# A nanobody against a tail protein, edit by edit

An arginine stood out at this site on the target, a tail protein. It sat in a loop beside strands bearing several hydrophobic side chains, and it offered a binder a positive charge, hydrogen-bonding groups and a long aliphatic stem.

Target sequence: MEGEGIMAIEQIPLRAVPAQTVQVTLAGQPVTLYLRQLGGRQYLSASWAGQVLCDTVLMVNRSAILRVPYTGFIGDIAVNDTQGDEAPDYTGWGSRWQLLFNSEA

Starting nanobody (VHH) sequence: QLQLVESGGGLVQAGGSMRLSCAASGSIGKYLMGWHRQAPGKQRELVAAIFGSFISYDDSVKGRFTISRDNTKNTVYLQMNSLKVEDTAVYYCARLDIFGRGRDDYWGQGTQVTVSS

This is the structural model for those sequences.
């Protein structure tokens, strides 16, 4: 599987901070992600090519966040809790919780 | 239904090595596959995961365990080196639904690994 040029899952690097803006290229698509914590919950906003992909979406475990096949954006992102089935907290980004991209989602 | 069958477990001395196999009855090539373990009286915990080029390990096994996959055999492996008594558990293979089309996780029946000191 690896090395075939089949797009695979990528981990989006996050810092363990309450709010962050991440500029990342996903499957050749430059995306801006804005993550922030409100009331103990993490929320995502995302934009691509001047288009809003999502705005202030509650991040939960193991659910596709963007759901954007209608926008031309290829792929989706989801949270993986490596230690349970809980929504992410900012202190656990890059350790307990991973933000993952799949170009074939 | 997809079936996952683990094998390769058994008794091993501390410091030893063991390789677990997980044979799937269907395709695993586009799915996140994980090895989990459950010691007596404890909750099941993720040990290693593989999905395409993505590989992740629990901190307790990094540098000692290696997950790999053979898509032509629909099989996932866990190579366990430098085994410790604390690695004693039932090891389960799983196909995990990370991007959420419902609750489509599949689990194997498990294989016992016992590490003696």

All structures and binding effects described here were computed, not measured. Residues are numbered sequentially along each chain, without an antibody numbering scheme.

At the start, the binder's CDR3 loop met that arginine, Arg62, through Asp97 and Asp105, while CDR2 lay against the target's strands. Each variant was compared with the reference, the best design up to that point, which was initially the starting nanobody.

## Phe99Tyr

When the binder took on Phe99Tyr, its predicted engagement with the target was severely impaired. In CDR3, Phe99 had nestled among the target's Asp76, Ile77, Ala78, Leu100, Phe101, Asn102 and Ala105. With tyrosine, no reliable bound arrangement emerged, suggesting that this largely nonpolar pocket could not accommodate an added hydroxyl.

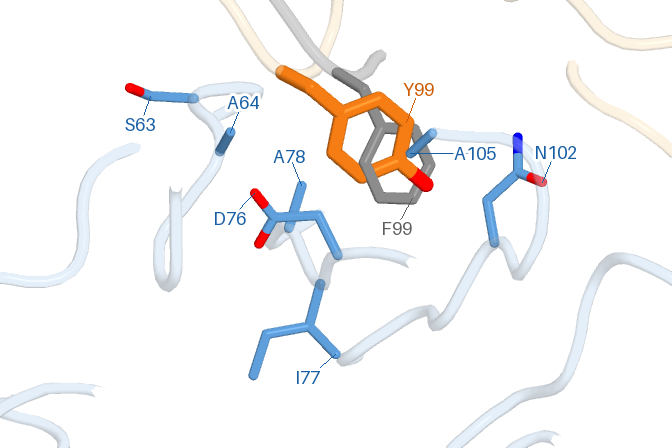
Phe99Tyr, with the old side chain gray, the new one orange and target residues, including Asp76, Ile77 and Ala78, blue. Here and below, any dashes link polar atoms that lie close in one sampled model; the text goes by what most predictions agree on, which may be fewer bonds.

## Lys30Arg

For the Lys30Arg variant, the interface was predicted to bind about as well as before, and the reference stood. Lys30 in CDR1 had formed a salt bridge with the target's Glu104. Arginine kept the charge but found no lasting partner, so that bridge probably contributed little.

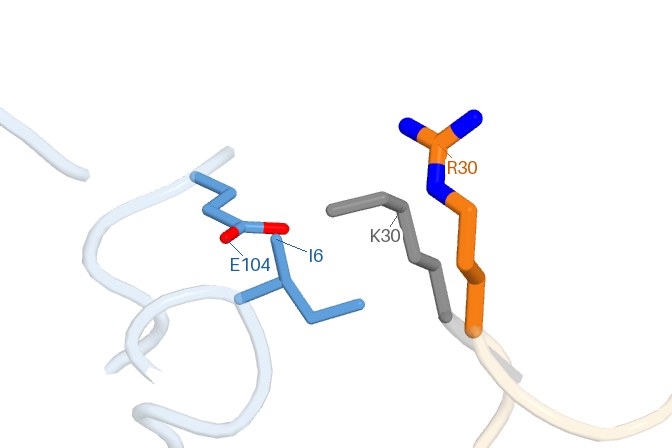
Lys30Arg with the target's Ile6 and Glu104.

## Phe54Val

The Phe54Val variant was predicted to bind more tightly than the reference, and replaced it. In CDR2, Phe54 had rested against the target's Ile9, Gln11, Gln98 and Leu100. Valine kept only Gln11, and the binder's Ser56 lost its hydrogen bond to Gln98. Lost contacts do not explain a gain, though a smaller side chain may have let the loop settle more comfortably.

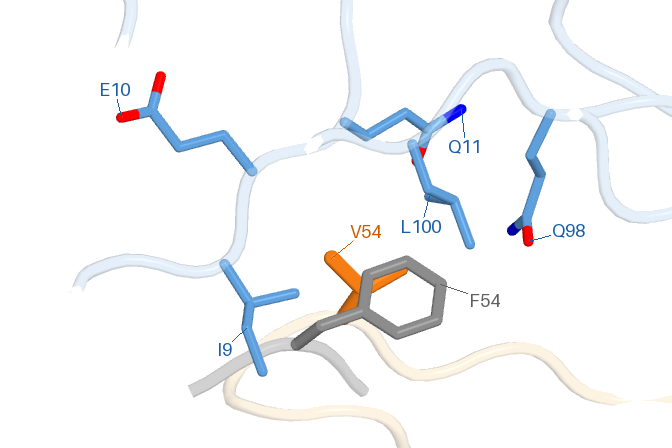
Phe54Val with the target's Ile9, Gln11, Gln98 and Leu100.

## Val54Ile

Val54Ile counted as a loss for predicted binding, so valine stayed. Isoleucine only grazed the target's Ile9, Gln11, Gln98 and Leu100, whereas valine had packed against Gln11. The binder's Phe99 gained contact with target Leu100, but its Asp97 lost a backbone hydrogen bond to Arg62. Together with phenylalanine, this suggested a preference for a compact residue.

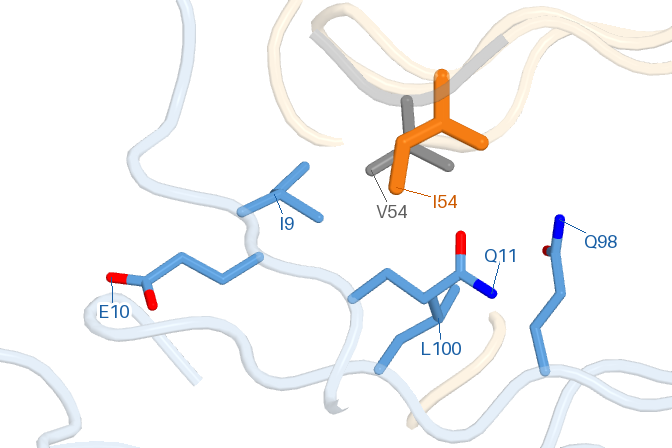
Val54Ile beside target residues Ile9, Glu10 and Gln11.

## Lys30Tyr

With Lys30Tyr, the binder's expected engagement fell sharply. In the current reference, lysine merely brushed the target's Asn102 and Glu104, yet tyrosine left the complex without a dependable model. Since arginine had been tolerated, the position may suit a flexible, positive side chain better than a rigid ring.

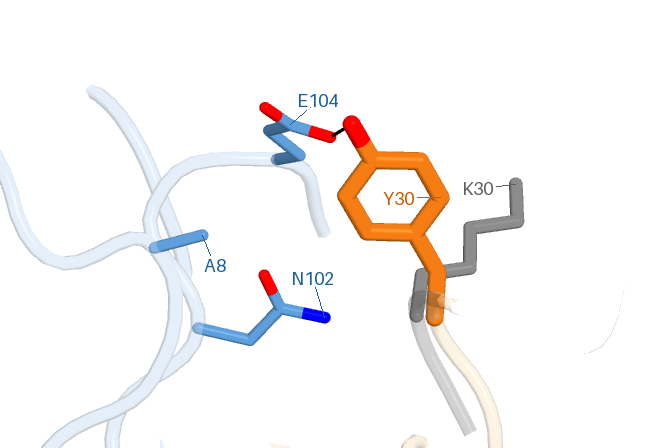
Lys30Tyr with the target's Ala8, Asn102 and Glu104.

## Phe99Tyr on the Val54 background

For Phe99Tyr on this background, the interface was computed to bind far worse. Here Phe99 had filled its pocket while also touching target Ala64 and sharing a main-chain hydrogen bond with it. Tyrosine again gave no trustworthy placement, so the CDR2 edit had apparently made the pocket no more forgiving.

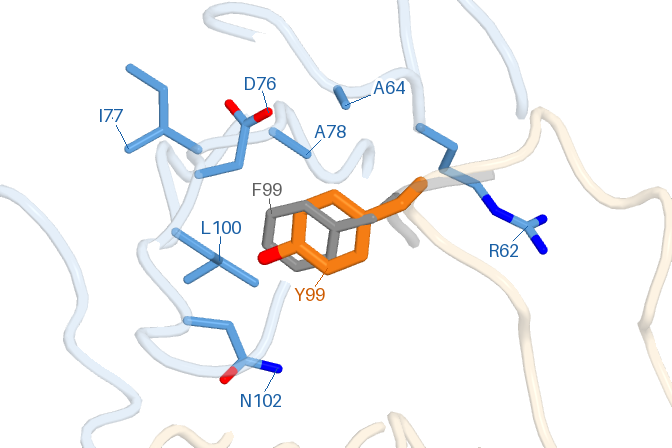
Phe99Tyr among target residues including Ala64, Ile77, Ala78 and Leu100.

## Ile98Phe

The Ile98Phe variant was predicted to hold the target much less tightly than the reference. Ile98 in CDR3 had leaned on the target's Arg62 and Asn80, its backbone hydrogen-bonded to that of Ser63. The variant could not be placed with confidence, perhaps because a broad ring crowded this close approach.

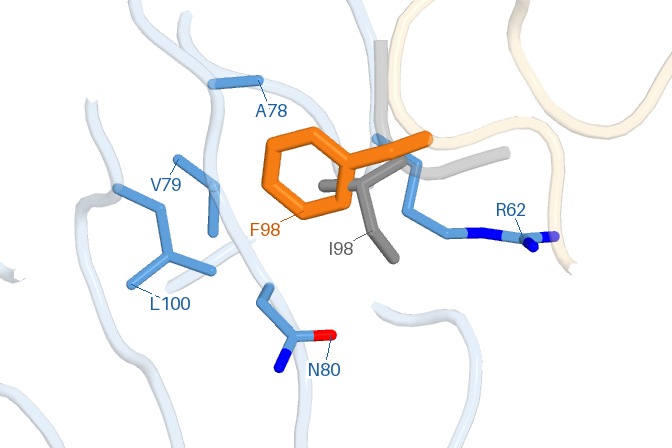
Ile98Phe with the target's Arg62, Ala78, Val79 and Asn80.

## Phe99Trp

Phe99Trp amounted to a heavy loss for modelled binding. Phenylalanine's fit against the target's Ala64, Ile77, Ala78 and their neighbours gave way to an uncertain complex. The larger indole probably exceeded the space available.

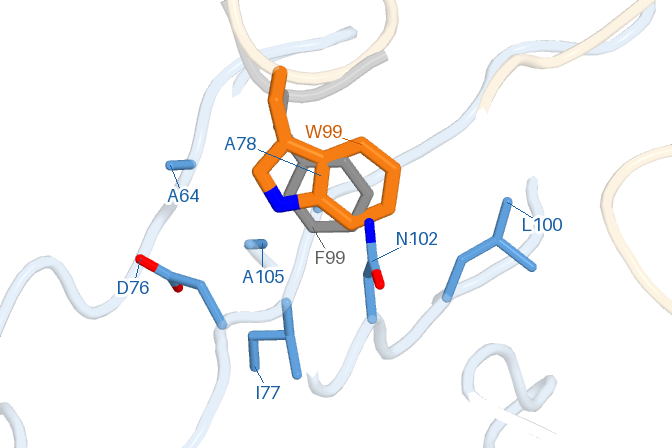
Phe99Trp with the target's Ala64, Asp76, Ile77 and Ala78.

## Leu96Glu

Once the binder carried Leu96Glu, its predicted engagement was greatly weakened. Leu96 in CDR3 had scarcely reached target Arg62, whereas glutamate packed against it and formed a salt bridge. The binder's Val54 and Phe99 also gained contact with target Leu100.

However, binder Asp97 lost its backbone hydrogen bond to Arg62, and Phe99 lost both its packing and its hydrogen bond with target Ala64. The new charge pair may have pulled CDR3 out of position. An attractive contact has to be judged alongside what happens to its neighbours.

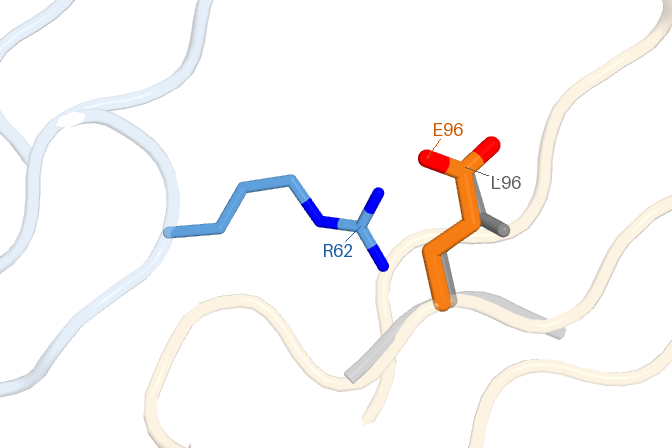
Leu96Glu beside the target's Arg62.

## Arg101Tyr

For the Arg101Tyr variant, modelled binding was worse. Tyrosine preserved this CDR3 position's main-chain hydrogen bond with target Arg62 and its packing against Ser63, but lost the hydrogen bond to Ser63. Removing a positive charge near the target's Arg67 might have helped, but apparently did not compensate.

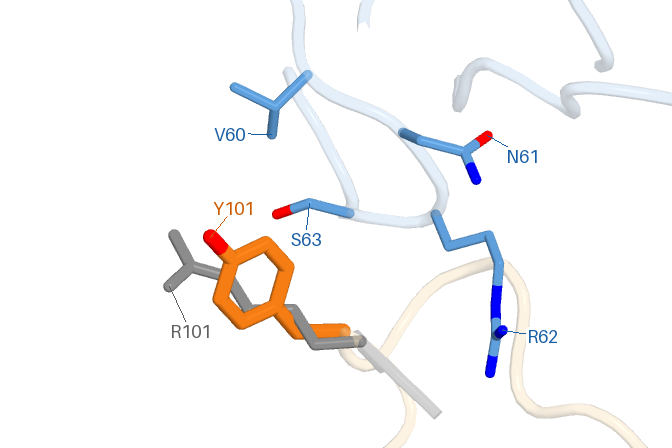
Arg101Tyr with the target's Val60, Asn61, Arg62 and Ser63.

## Ser53Thr

The Ser53Thr variant was expected to bind about as tightly as the reference and was not carried forward. Both side chains only skimmed the target's Ile9 from CDR2, so the extra methyl group seemed to have little to act on.

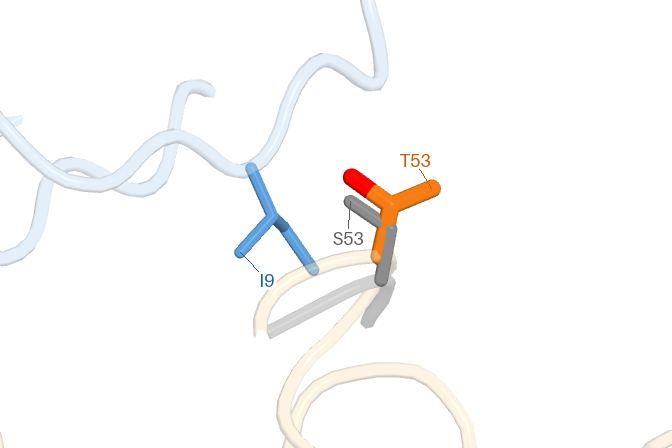
Ser53Thr beside the target's Ile9.

## Gly102Ile

Gly102Ile was a major setback for predicted binding. Gly102 in CDR3 had made only glancing contact with target Arg62, and the variant had no convincing bound position. Glycine permits tight spacing and backbone angles that a branched residue resists, and the loop may have needed either.

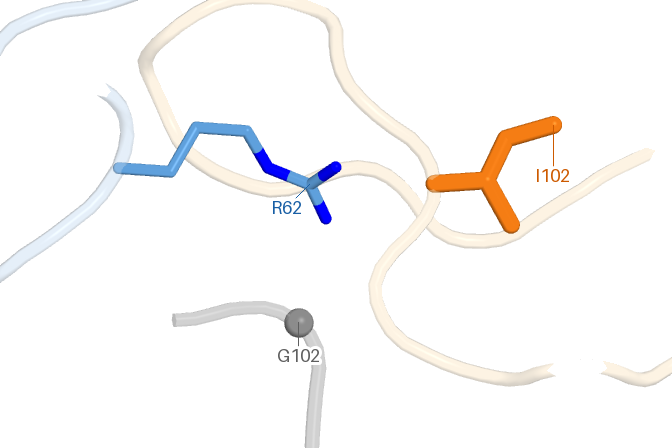
Gly102Ile laid onto the earlier design's pose, with the target's Arg62.

## Gly52Phe

When the binder took on Gly52Phe, its computed engagement deteriorated badly. Gly52 in CDR2 had lain just within reach of target Ile9, and phenylalanine yielded no well-defined complex. As at position 102, light contact apparently did not mean room for a large side chain.

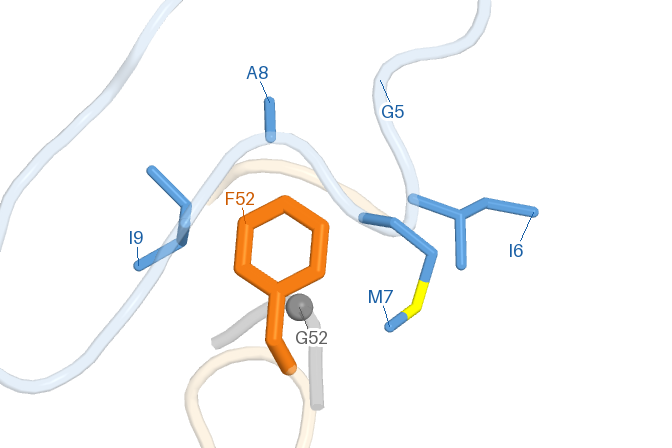
Gly52Phe with the target's Gly5 through Ile9.

## Phe99Val

For the Phe99Val variant, the interface was predicted to bind far more weakly, and no credible arrangement was found. Valine was probably too short to span the target pocket from Ala64 to Ala105 as phenylalanine had. Smaller, larger and more polar replacements had all fared poorly, pointing to a need for matching shape as well as hydrophobicity.

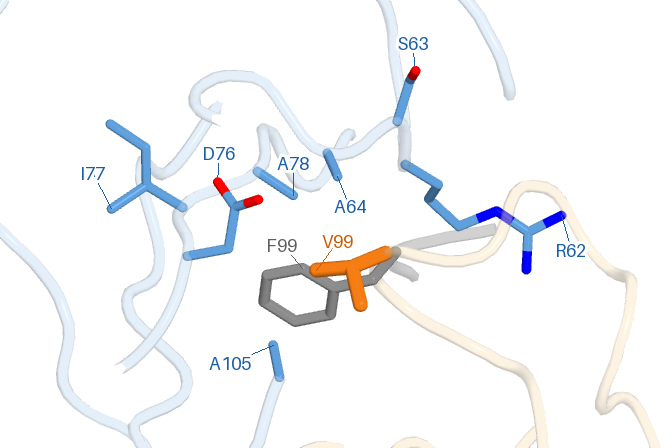
Phe99Val with the target's Ala64, Ile77, Ala78 and Ala105.

## Ser56His

The Ser56His variant was modelled as binding more tightly and became the reference, retaining Val54. Serine in CDR2 had hardly touched the target's Thr82 and Gln98, whereas histidine packed against Thr82. Its longer reach and polar ring plausibly suited that small polar residue, outweighing the loss of the hydrogen bond from binder Arg101 to target Ser63.

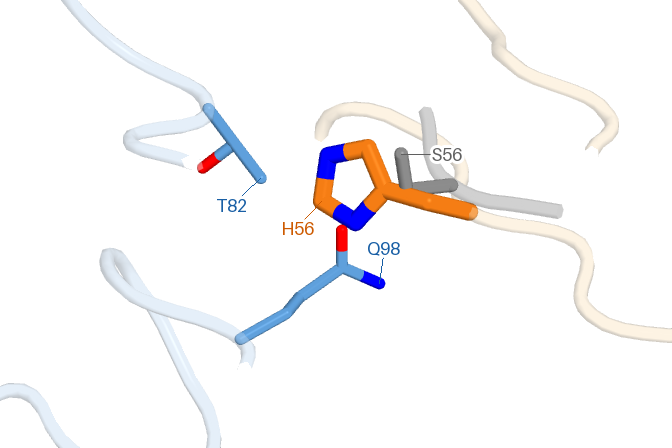
Ser56His with the target's Thr82 and Gln98.

## Phe51His

Phe51His counted as a large loss for predicted binding. Phe51 in CDR2 had pressed against the target's Ile9, Leu100 and Asn102, and histidine left the binder's placement unresolved. A smaller, more polar ring was probably a poor partner for isoleucine and leucine.

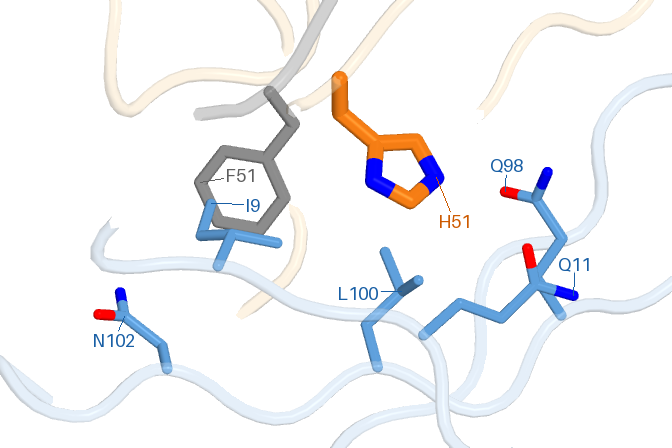
Phe51His with the target's Ile9, Leu100 and Asn102.

## Asp97Glu

With Asp97Glu, the binder's predicted engagement was enhanced, and the edit was kept. This CDR3 position retained its backbone hydrogen bond to target Arg62, so the changes lay elsewhere. Binder Phe99 gained packing against target Leu100, and binder Arg103 gained a hydrogen bond to the backbone of target Asn61, while approaching the like charge of Arg62.

Meanwhile, the binder's Phe51 lost contact with target Asn102, and its Ile98 and Phe99 lost main-chain hydrogen bonds to target Ser63 and Ala64, respectively. The longer acid may have reseated the loop, but no single contact accounted for the gain.

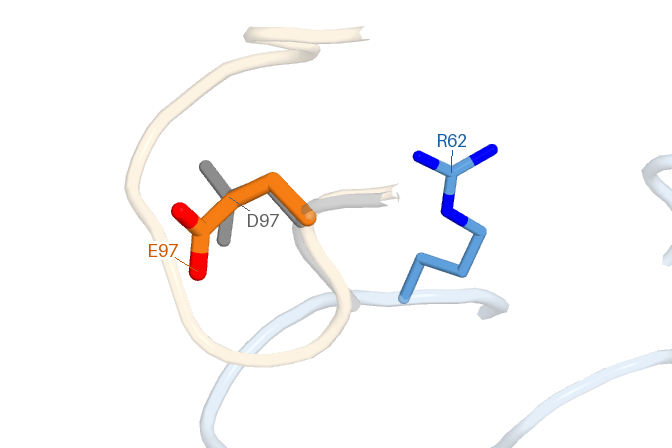
Asp97Glu beside the target's Arg62.

## Phe54Val + Ser56His + Asp97Glu

The best design overall carried Phe54Val + Ser56His + Asp97Glu. It was predicted to bind far better than the start, with a confidently modelled interface.

Final sequence: QLQLVESGGGLVQAGGSMRLSCAASGSIGKYLMGWHRQAPGKQRELVAAIFGSVIHYDDSVKGRFTISRDNTKNTVYLQMNSLKVEDTAVYYCARLEIFGRGRDDYWGQGTQVTVSS

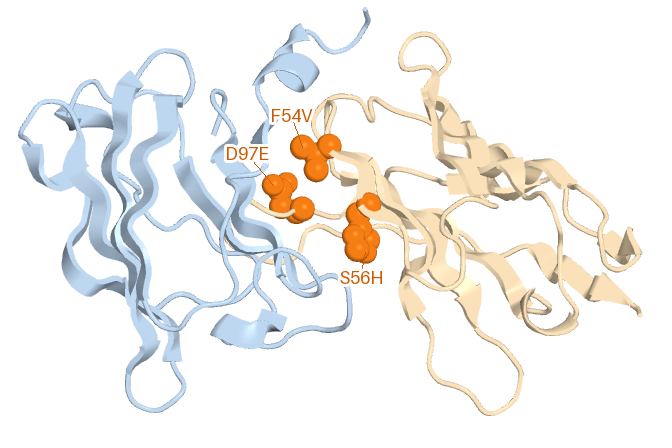
The whole final complex, with the target pale blue, the binder pale orange and side chains that differ from the start as orange spheres.

## What this target wanted from a binder

The predictions favored phenylalanine at binder position 99, in the pocket around target Ile77 and Ala78, and at position 51, against target Ile9 and Leu100. Elsewhere in CDR2, they preferred compact valine at 54, beside target Ile9, Glu10 and Gln11, and histidine at 56, which joined framework Leu46 against target Thr82.

Around target Arg62, the favored binder supplied packing from Ile98, a backbone hydrogen bond from Glu97 and a salt bridge from Asp105. Its Arg103 also lay against Arg62 and paired with target Asp85, although positions 46, 103 and 105 were never varied.

The predictions argued against replacing either phenylalanine, putting bulky residues at Gly52 or Gly102, placing glutamate at 96, or introducing aromatic rings at 30, 98 or 101. Conservative edits at 30 and 53 were tolerated without benefit. Overall, they favored side chains that fitted the available space over those that simply offered more contact.